The target was an anti-sigma factor antagonist from Streptomyces, possibly a single domain of the full protein.

Target sequence: MLERSGMDITTSAELSAFVIGVHGDVDLHTAPALDAALAQALREKATRTVVDLSGTGFADSSILGSLLRALRDHREQGQRLILAGPMSDLVTRLFEVTGTLAAFETAPDARAAREQ

Its binding site was a mostly helical surface with a few loop residues, and the binder was a nanobody (VHH).

Starting nanobody sequence: QVQLVESGGGLVQPGGSLRLSCAASGFLVKDNLMTWVRQAPGKGPEWIAVIVQDVTEERTDSTKGRFTISRDNAKNTLYLQMTSLKPEDTALYYCAKDDNRRVSLGYRGPGTQVTVSS

Predicted complex (target, then binder):
């Protein structure tokens, strides 16, 4: 097995939420797996999609392309998209230096995101 | 070499419009996360708008939908259309490109000054 950047996506379809757990680094190479999960979330038609970033140590701007597109698609379908922390220092810095955190609804953790 | 050069600023009366340009070289604007940021005297930088891939988002709280980001891929140029300008929009406006390897907006231009005054 090659030791390349590893990322696993977990999904959980619940009564009022579709929860996407992002485990590992997000970059151009790994973002398509996140895109597929976000597309699945729209098909599930839950009232909210939760993207749990607590397992992500690093992300580059590829995650922003994926998340902003998903935000647009969720708005069009009347579904909420919520980013759940706690975010690592590096992920936090990405959102801060780009200024894009203001675009998203956030929650301190995935449990809060499911209920807010 | 990556270069970003802003233009289009100047002195304008309240209610006026400006279109800012950011000419890019050394990379393709279409392949990168690009932002507009402004900085007023004595304040920290304030994000205004972002374009990444084919998605845009503009700040709505402070600019109230008066500013629109766009790009022209053939000219490799980023734009900020500003309308209904107010004195509080007075700032240095600059564009920035992400640096994917360092999780930073590692490249910015020198900026173009926008001054809104009677």

All structures here were computer models, and all binding outcomes were predicted from them rather than measured. Numbering runs sequentially along each chain and does not follow an antibody scheme.

The site drew on two stretches of the target, roughly F58 to R72 and L90 to A103. At the start, the nanobody's CDR2 loop lay against target G65, L68 and R69, while CDR3 reached target F58, S61, L94 and V97. Binder L33 in CDR1 and W47 in the framework both met target T98. Each design was compared with the best one so far, called the parent.

The first edit, T35L in CDR1, was expected to reduce affinity. The parent's threonine only grazed target T98, and the leucine version could not be placed reliably on the target. A larger side chain may not have fitted there, but so light a contact explained little. The parent was kept.

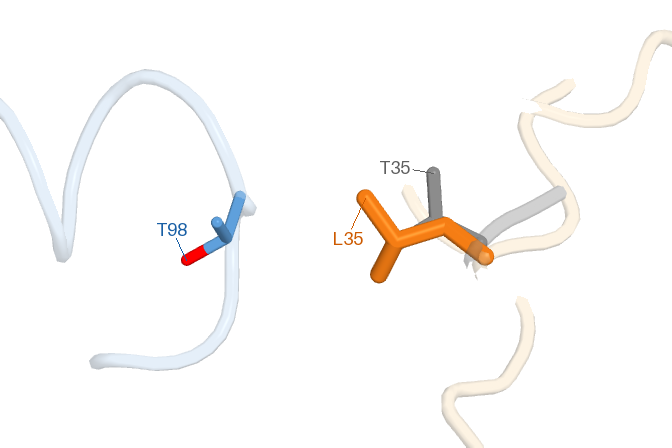
Binder edit T35L beside target T98, with the old side chain in gray, the new one in orange and the target in blue. Dashes in these pictures mark polar contacts in a single prediction; the discussion ignores those that don't recur across predictions.

V103L in CDR3 left predicted affinity about the same. Valine had rested on target F58 and L94, whereas leucine rested on F58 and L90, and binder W47 picked up target A102. One hydrophobic contact seemed to have been traded for another, and the edit was not carried forward.

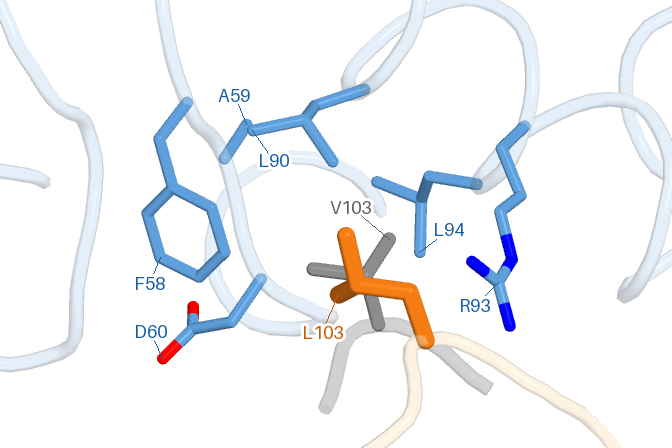
Binder edit V103L among target F58, L90, R93 and L94.

With N100Y in CDR3, the nanobody was predicted to bind more weakly. Asparagine had lain against target D60 and hydrogen-bonded to target S61. The tyrosine design gave no trustworthy binding arrangement, perhaps because a bulky ring suited this polar spot poorly, and it was dropped.

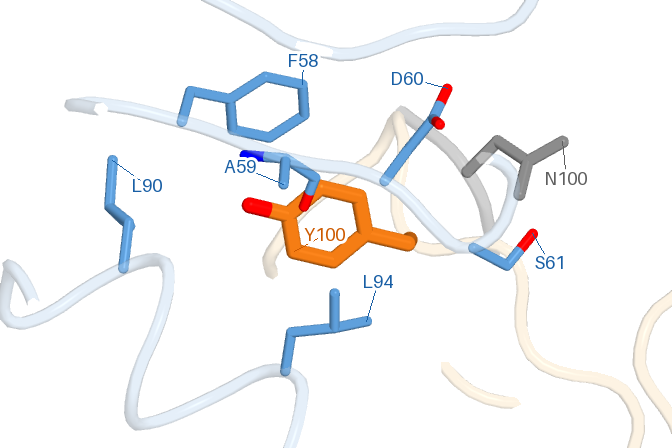
Binder edit N100Y, overlaid on the parent's pose, near target F58, D60 and S61.

Pairing L33F in CDR1 with V50L in CDR2 was expected to reduce affinity. In the parent, binder L33 nestled against target S61, L64 and T98, and binder V50 against target T100. Both edits added bulk where the surfaces already met, so crowding was plausible, but the new complex was too uncertain to show it. Neither edit could be singled out, and neither was kept.

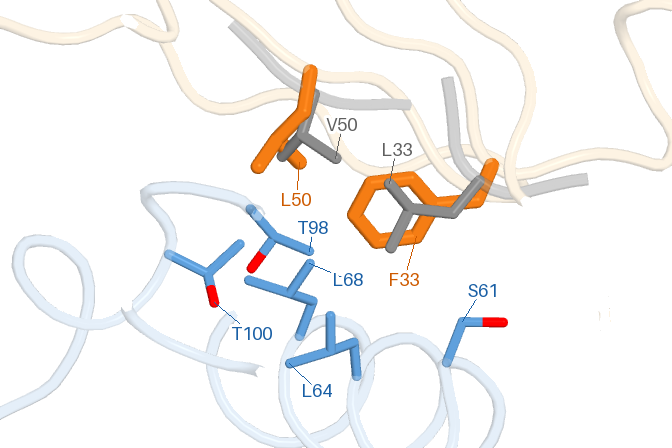
Binder edits L33F and V50L with target S61, L64, L68, T98 and T100.

The design carrying V50L alone was also predicted to bind more weakly. Valine's contact with target T100 gave way to an uncertain model, suggesting that the longer leucine fitted less well than a compact, beta-branched residue. V50L was thus unfavorable by itself, which left the effect of L33F unknown. The parent stayed.

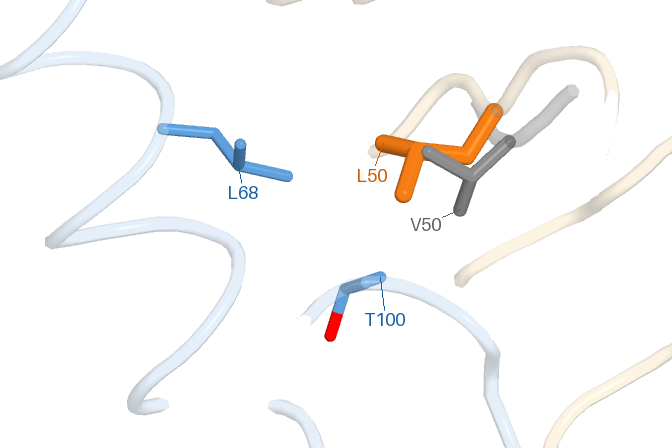
Binder edit V50L beside target L68 and T100.

E57R in CDR2 was expected to reduce affinity. Glutamate had touched target L68 and A103 and formed a salt bridge with target R75. Reversing the charge could have turned that attraction into repulsion, although there was no dependable model of the arginine to check. The edit was discarded.

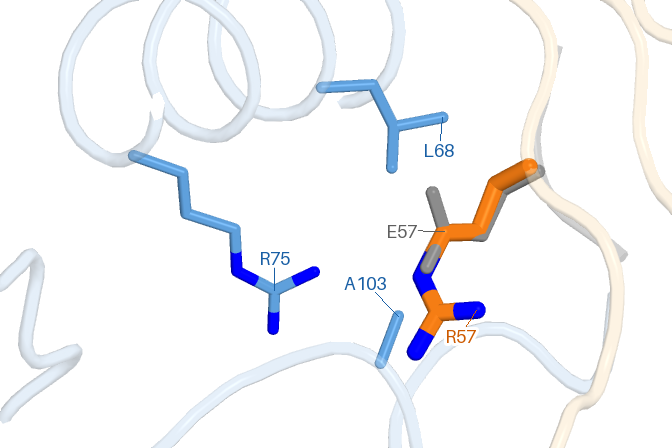
Binder edit E57R with target L68, R75 and A103.

E57Y, at the same position, was expected to enhance affinity greatly. Tyrosine gave up the salt bridge with target R75 but stayed against target L68 and A103. The charge pair was therefore dispensable, and a broad, uncharged ring probably covered these nonpolar side chains better than glutamate or arginine could. This design became the parent.

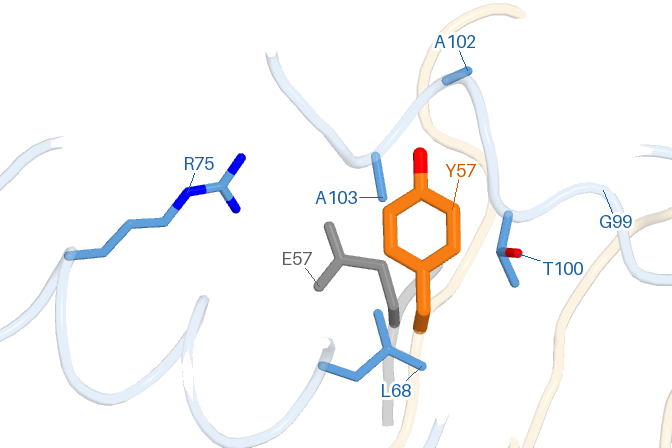
Binder edit E57Y among target L68, R75, T100 and A103.

The design combining L33K and Y57W was predicted to bind far more weakly, and its position on the target was unresolved. Lysine put a charge where binder L33 had met target S61, L64 and T98, and burying an unpaired charge is usually costly. Tryptophan enlarged the ring facing target L68 and A103. Either or both could have been responsible, and the parent retained L33 and Y57.

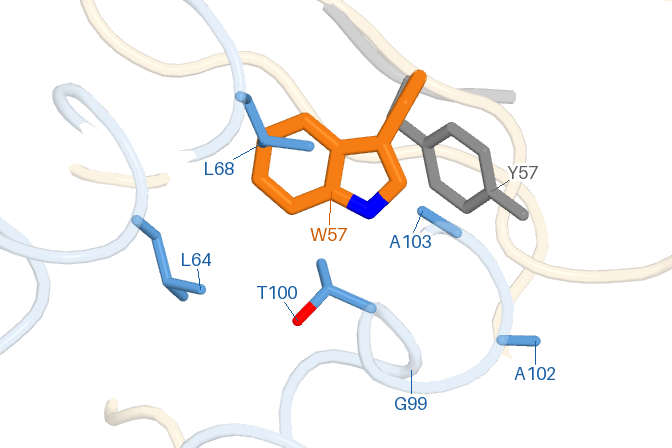
Binder edit Y57W, overlaid on the parent's pose, near target L64, L68, T100 and A103.

Together, D98N and S104T in CDR3 made little difference to predicted affinity. Binder D98 had hydrogen-bonded to target S61, while asparagine leaned on target T98 instead. Binder S104 only brushed target R93 and V97, and threonine brushed R93 alone. The aspartate's hydrogen bond appeared to be replaceable, but neither edit was adopted.

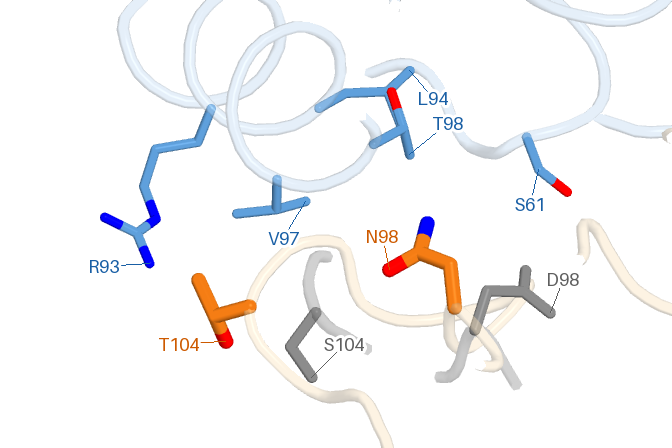
Binder edits D98N and S104T with target S61, R93, V97 and T98.

The N100E design was predicted to bind about as tightly as the parent. Glutamate lost the asparagine's contacts with target D60 and S61 and formed no lasting ones of its own. Those contacts apparently mattered little, so the earlier N100Y result more likely reflected the added ring than the missing hydrogen bond, though the two designs had different parents. Asparagine was retained.

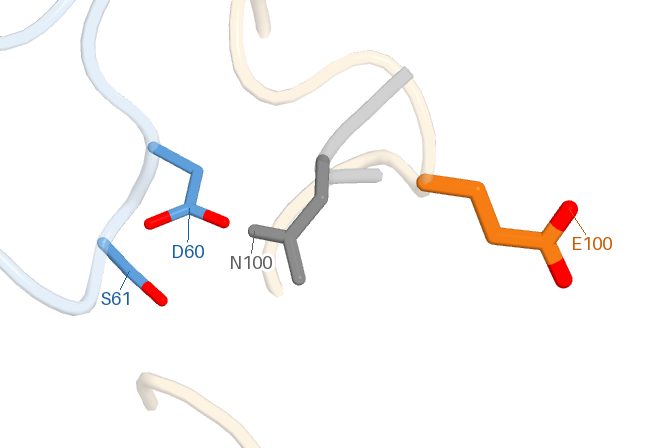
Binder edit N100E beside target D60 and S61.

V52N in CDR2, combined with L105Y in CDR3, was expected to reduce affinity sharply. Binder V52 had sat over target G65, where the lack of a side chain allows a close approach to the helix, while binder L105 only skimmed target V97 in this parent. No reliable complex emerged. A polar amide over the glycine, a larger ring near the valine, or both may have been at fault, and the pair was set aside.

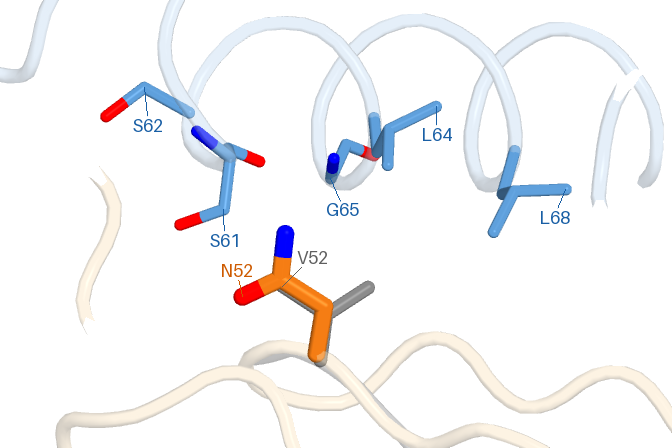
Binder edit V52N, overlaid on the parent's pose, near target L64, G65 and L68.

With D98Y and S104T, the nanobody was predicted to bind far more tightly. In place of the aspartate's hydrogen bond to target S61, tyrosine spread across target S61, L94, V97 and T98, and binder V55 gained a contact with target G65. Binder T104, like the serine before it, hardly reached target R93 and V97. Because S104T had brought no gain alongside D98N, the likely cause was the ring covering a largely nonpolar patch. Both edits passed into the new parent.

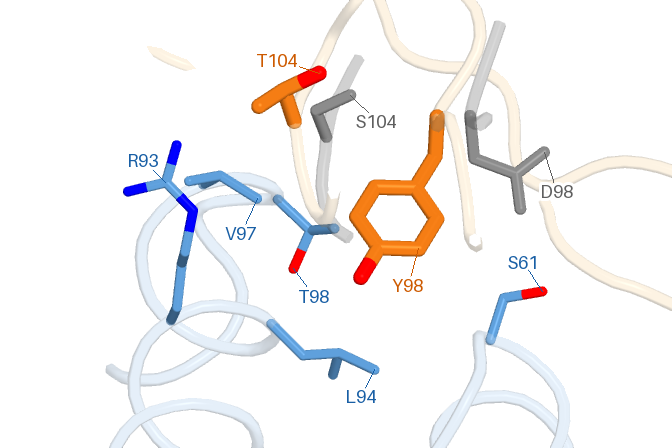
Binder edits D98Y and S104T with target S61, R93, L94, V97 and T98.

Y98Q was expected to reduce affinity greatly. Where tyrosine had pressed on target S61, L94, V97 and T98, glutamine made only glancing contact with the last two. Binder Y57 also lost its contact with target T100, as did binder L105 with target V97. Since binder T104 was still present, this design isolated the importance of the tyrosine, whose ring may also have steadied the wider interface. The parent was unchanged.

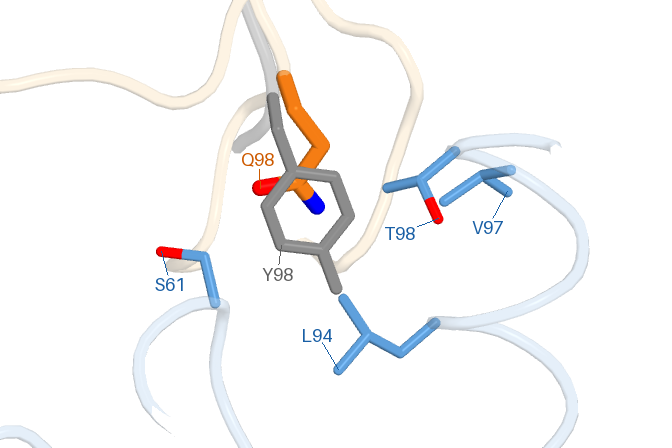
Binder edit Y98Q facing target S61, L94, V97 and T98.

The L33G design was predicted to bind much more weakly. Glycine kept none of the leucine's contacts with target S61, L64 and T98, and a new contact between binder D54 and target R69 did not compensate. Removing the side chain probably left a gap in the interface and may have loosened CDR1. Leucine was kept.

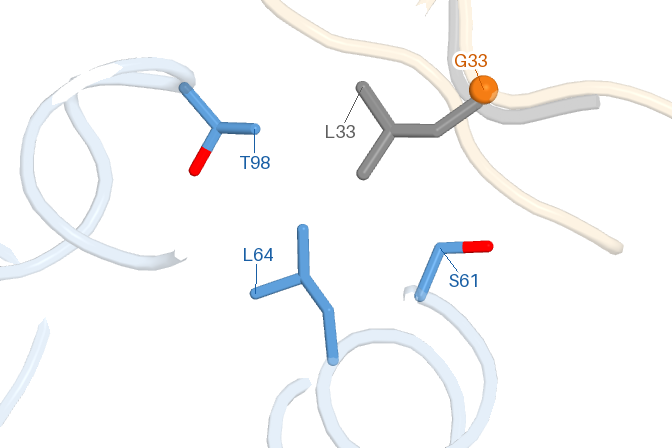
Binder edit L33G with target S61, L64 and T98.

V103I was expected to leave affinity essentially unchanged. In this parent, binder V103 lay against target R93 and L94, with a backbone hydrogen bond to R93. Isoleucine preserved all of this and also reached target L90. As with leucine earlier, reaching that residue brought no evident benefit, and valine stayed.

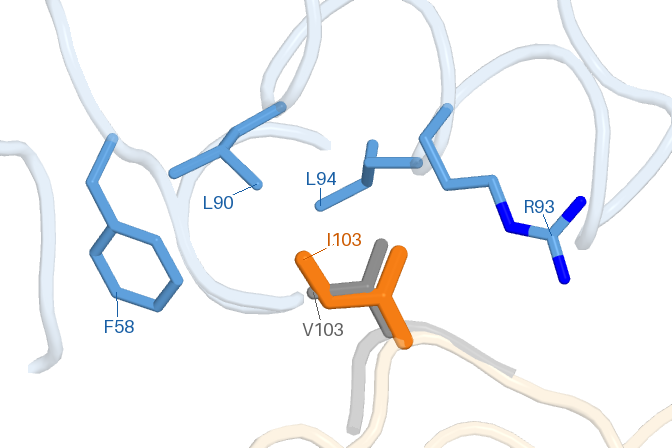
Binder edit V103I among target F58, L90, R93 and L94.

With Y98F, predicted affinity again held about level. Phenylalanine covered target S61, L94, V97 and T98 just as tyrosine had, implying that the ring mattered and the hydroxyl added little. The parent kept its tyrosine.

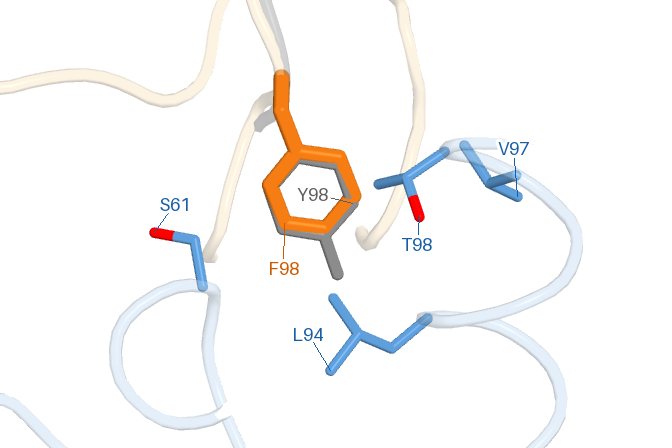
Binder edit Y98F facing target S61, L94, V97 and T98.

The best design overall carried E57Y, D98Y and S104T. It was predicted to bind far more tightly than the starting nanobody, and its interface was modeled with confidence.

Final nanobody sequence: QVQLVESGGGLVQPGGSLRLSCAASGFLVKDNLMTWVRQAPGKGPEWIAVIVQDVTYERTDSTKGRFTISRDNAKNTLYLQMTSLKPEDTALYYCAKYDNRRVTLGYRGPGTQVTVSS

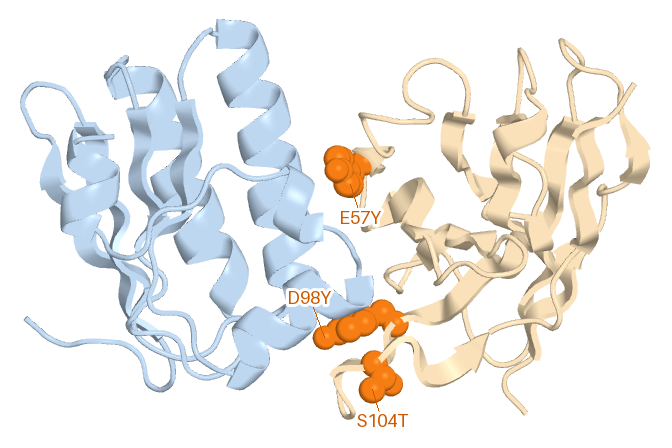
The whole final complex, with the target in pale blue, the binder in pale orange and the side chains changed by E57Y, D98Y and S104T as orange spheres.

Taken together, the predictions favored aromatic rings on two largely nonpolar patches of this target. One was tyrosine at binder position 57, over target L68, T100 and A103. The other was tyrosine or phenylalanine at binder position 98, over target S61, L94, V97 and T98. In both places a ring outperformed an acidic residue that had made a salt bridge or hydrogen bond. The predictions also favored keeping leucine at binder position 33 and the compact valine at 50. Binder W47, V52, V55 and L105 supplied further packing, and binder Q53 and D54 made polar contacts with target R69, but none of these was tested alone.

There was more freedom at binder position 103, where valine, leucine and isoleucine fared alike, and at 100, which accepted asparagine or glutamate. Position 104 had little contact with the target. The binder changes that the predictions argued against were arginine at 57, glutamine in place of the ring at 98, glycine at 33, and the extra bulk of leucine at 35 or 50 or of tyrosine at 100.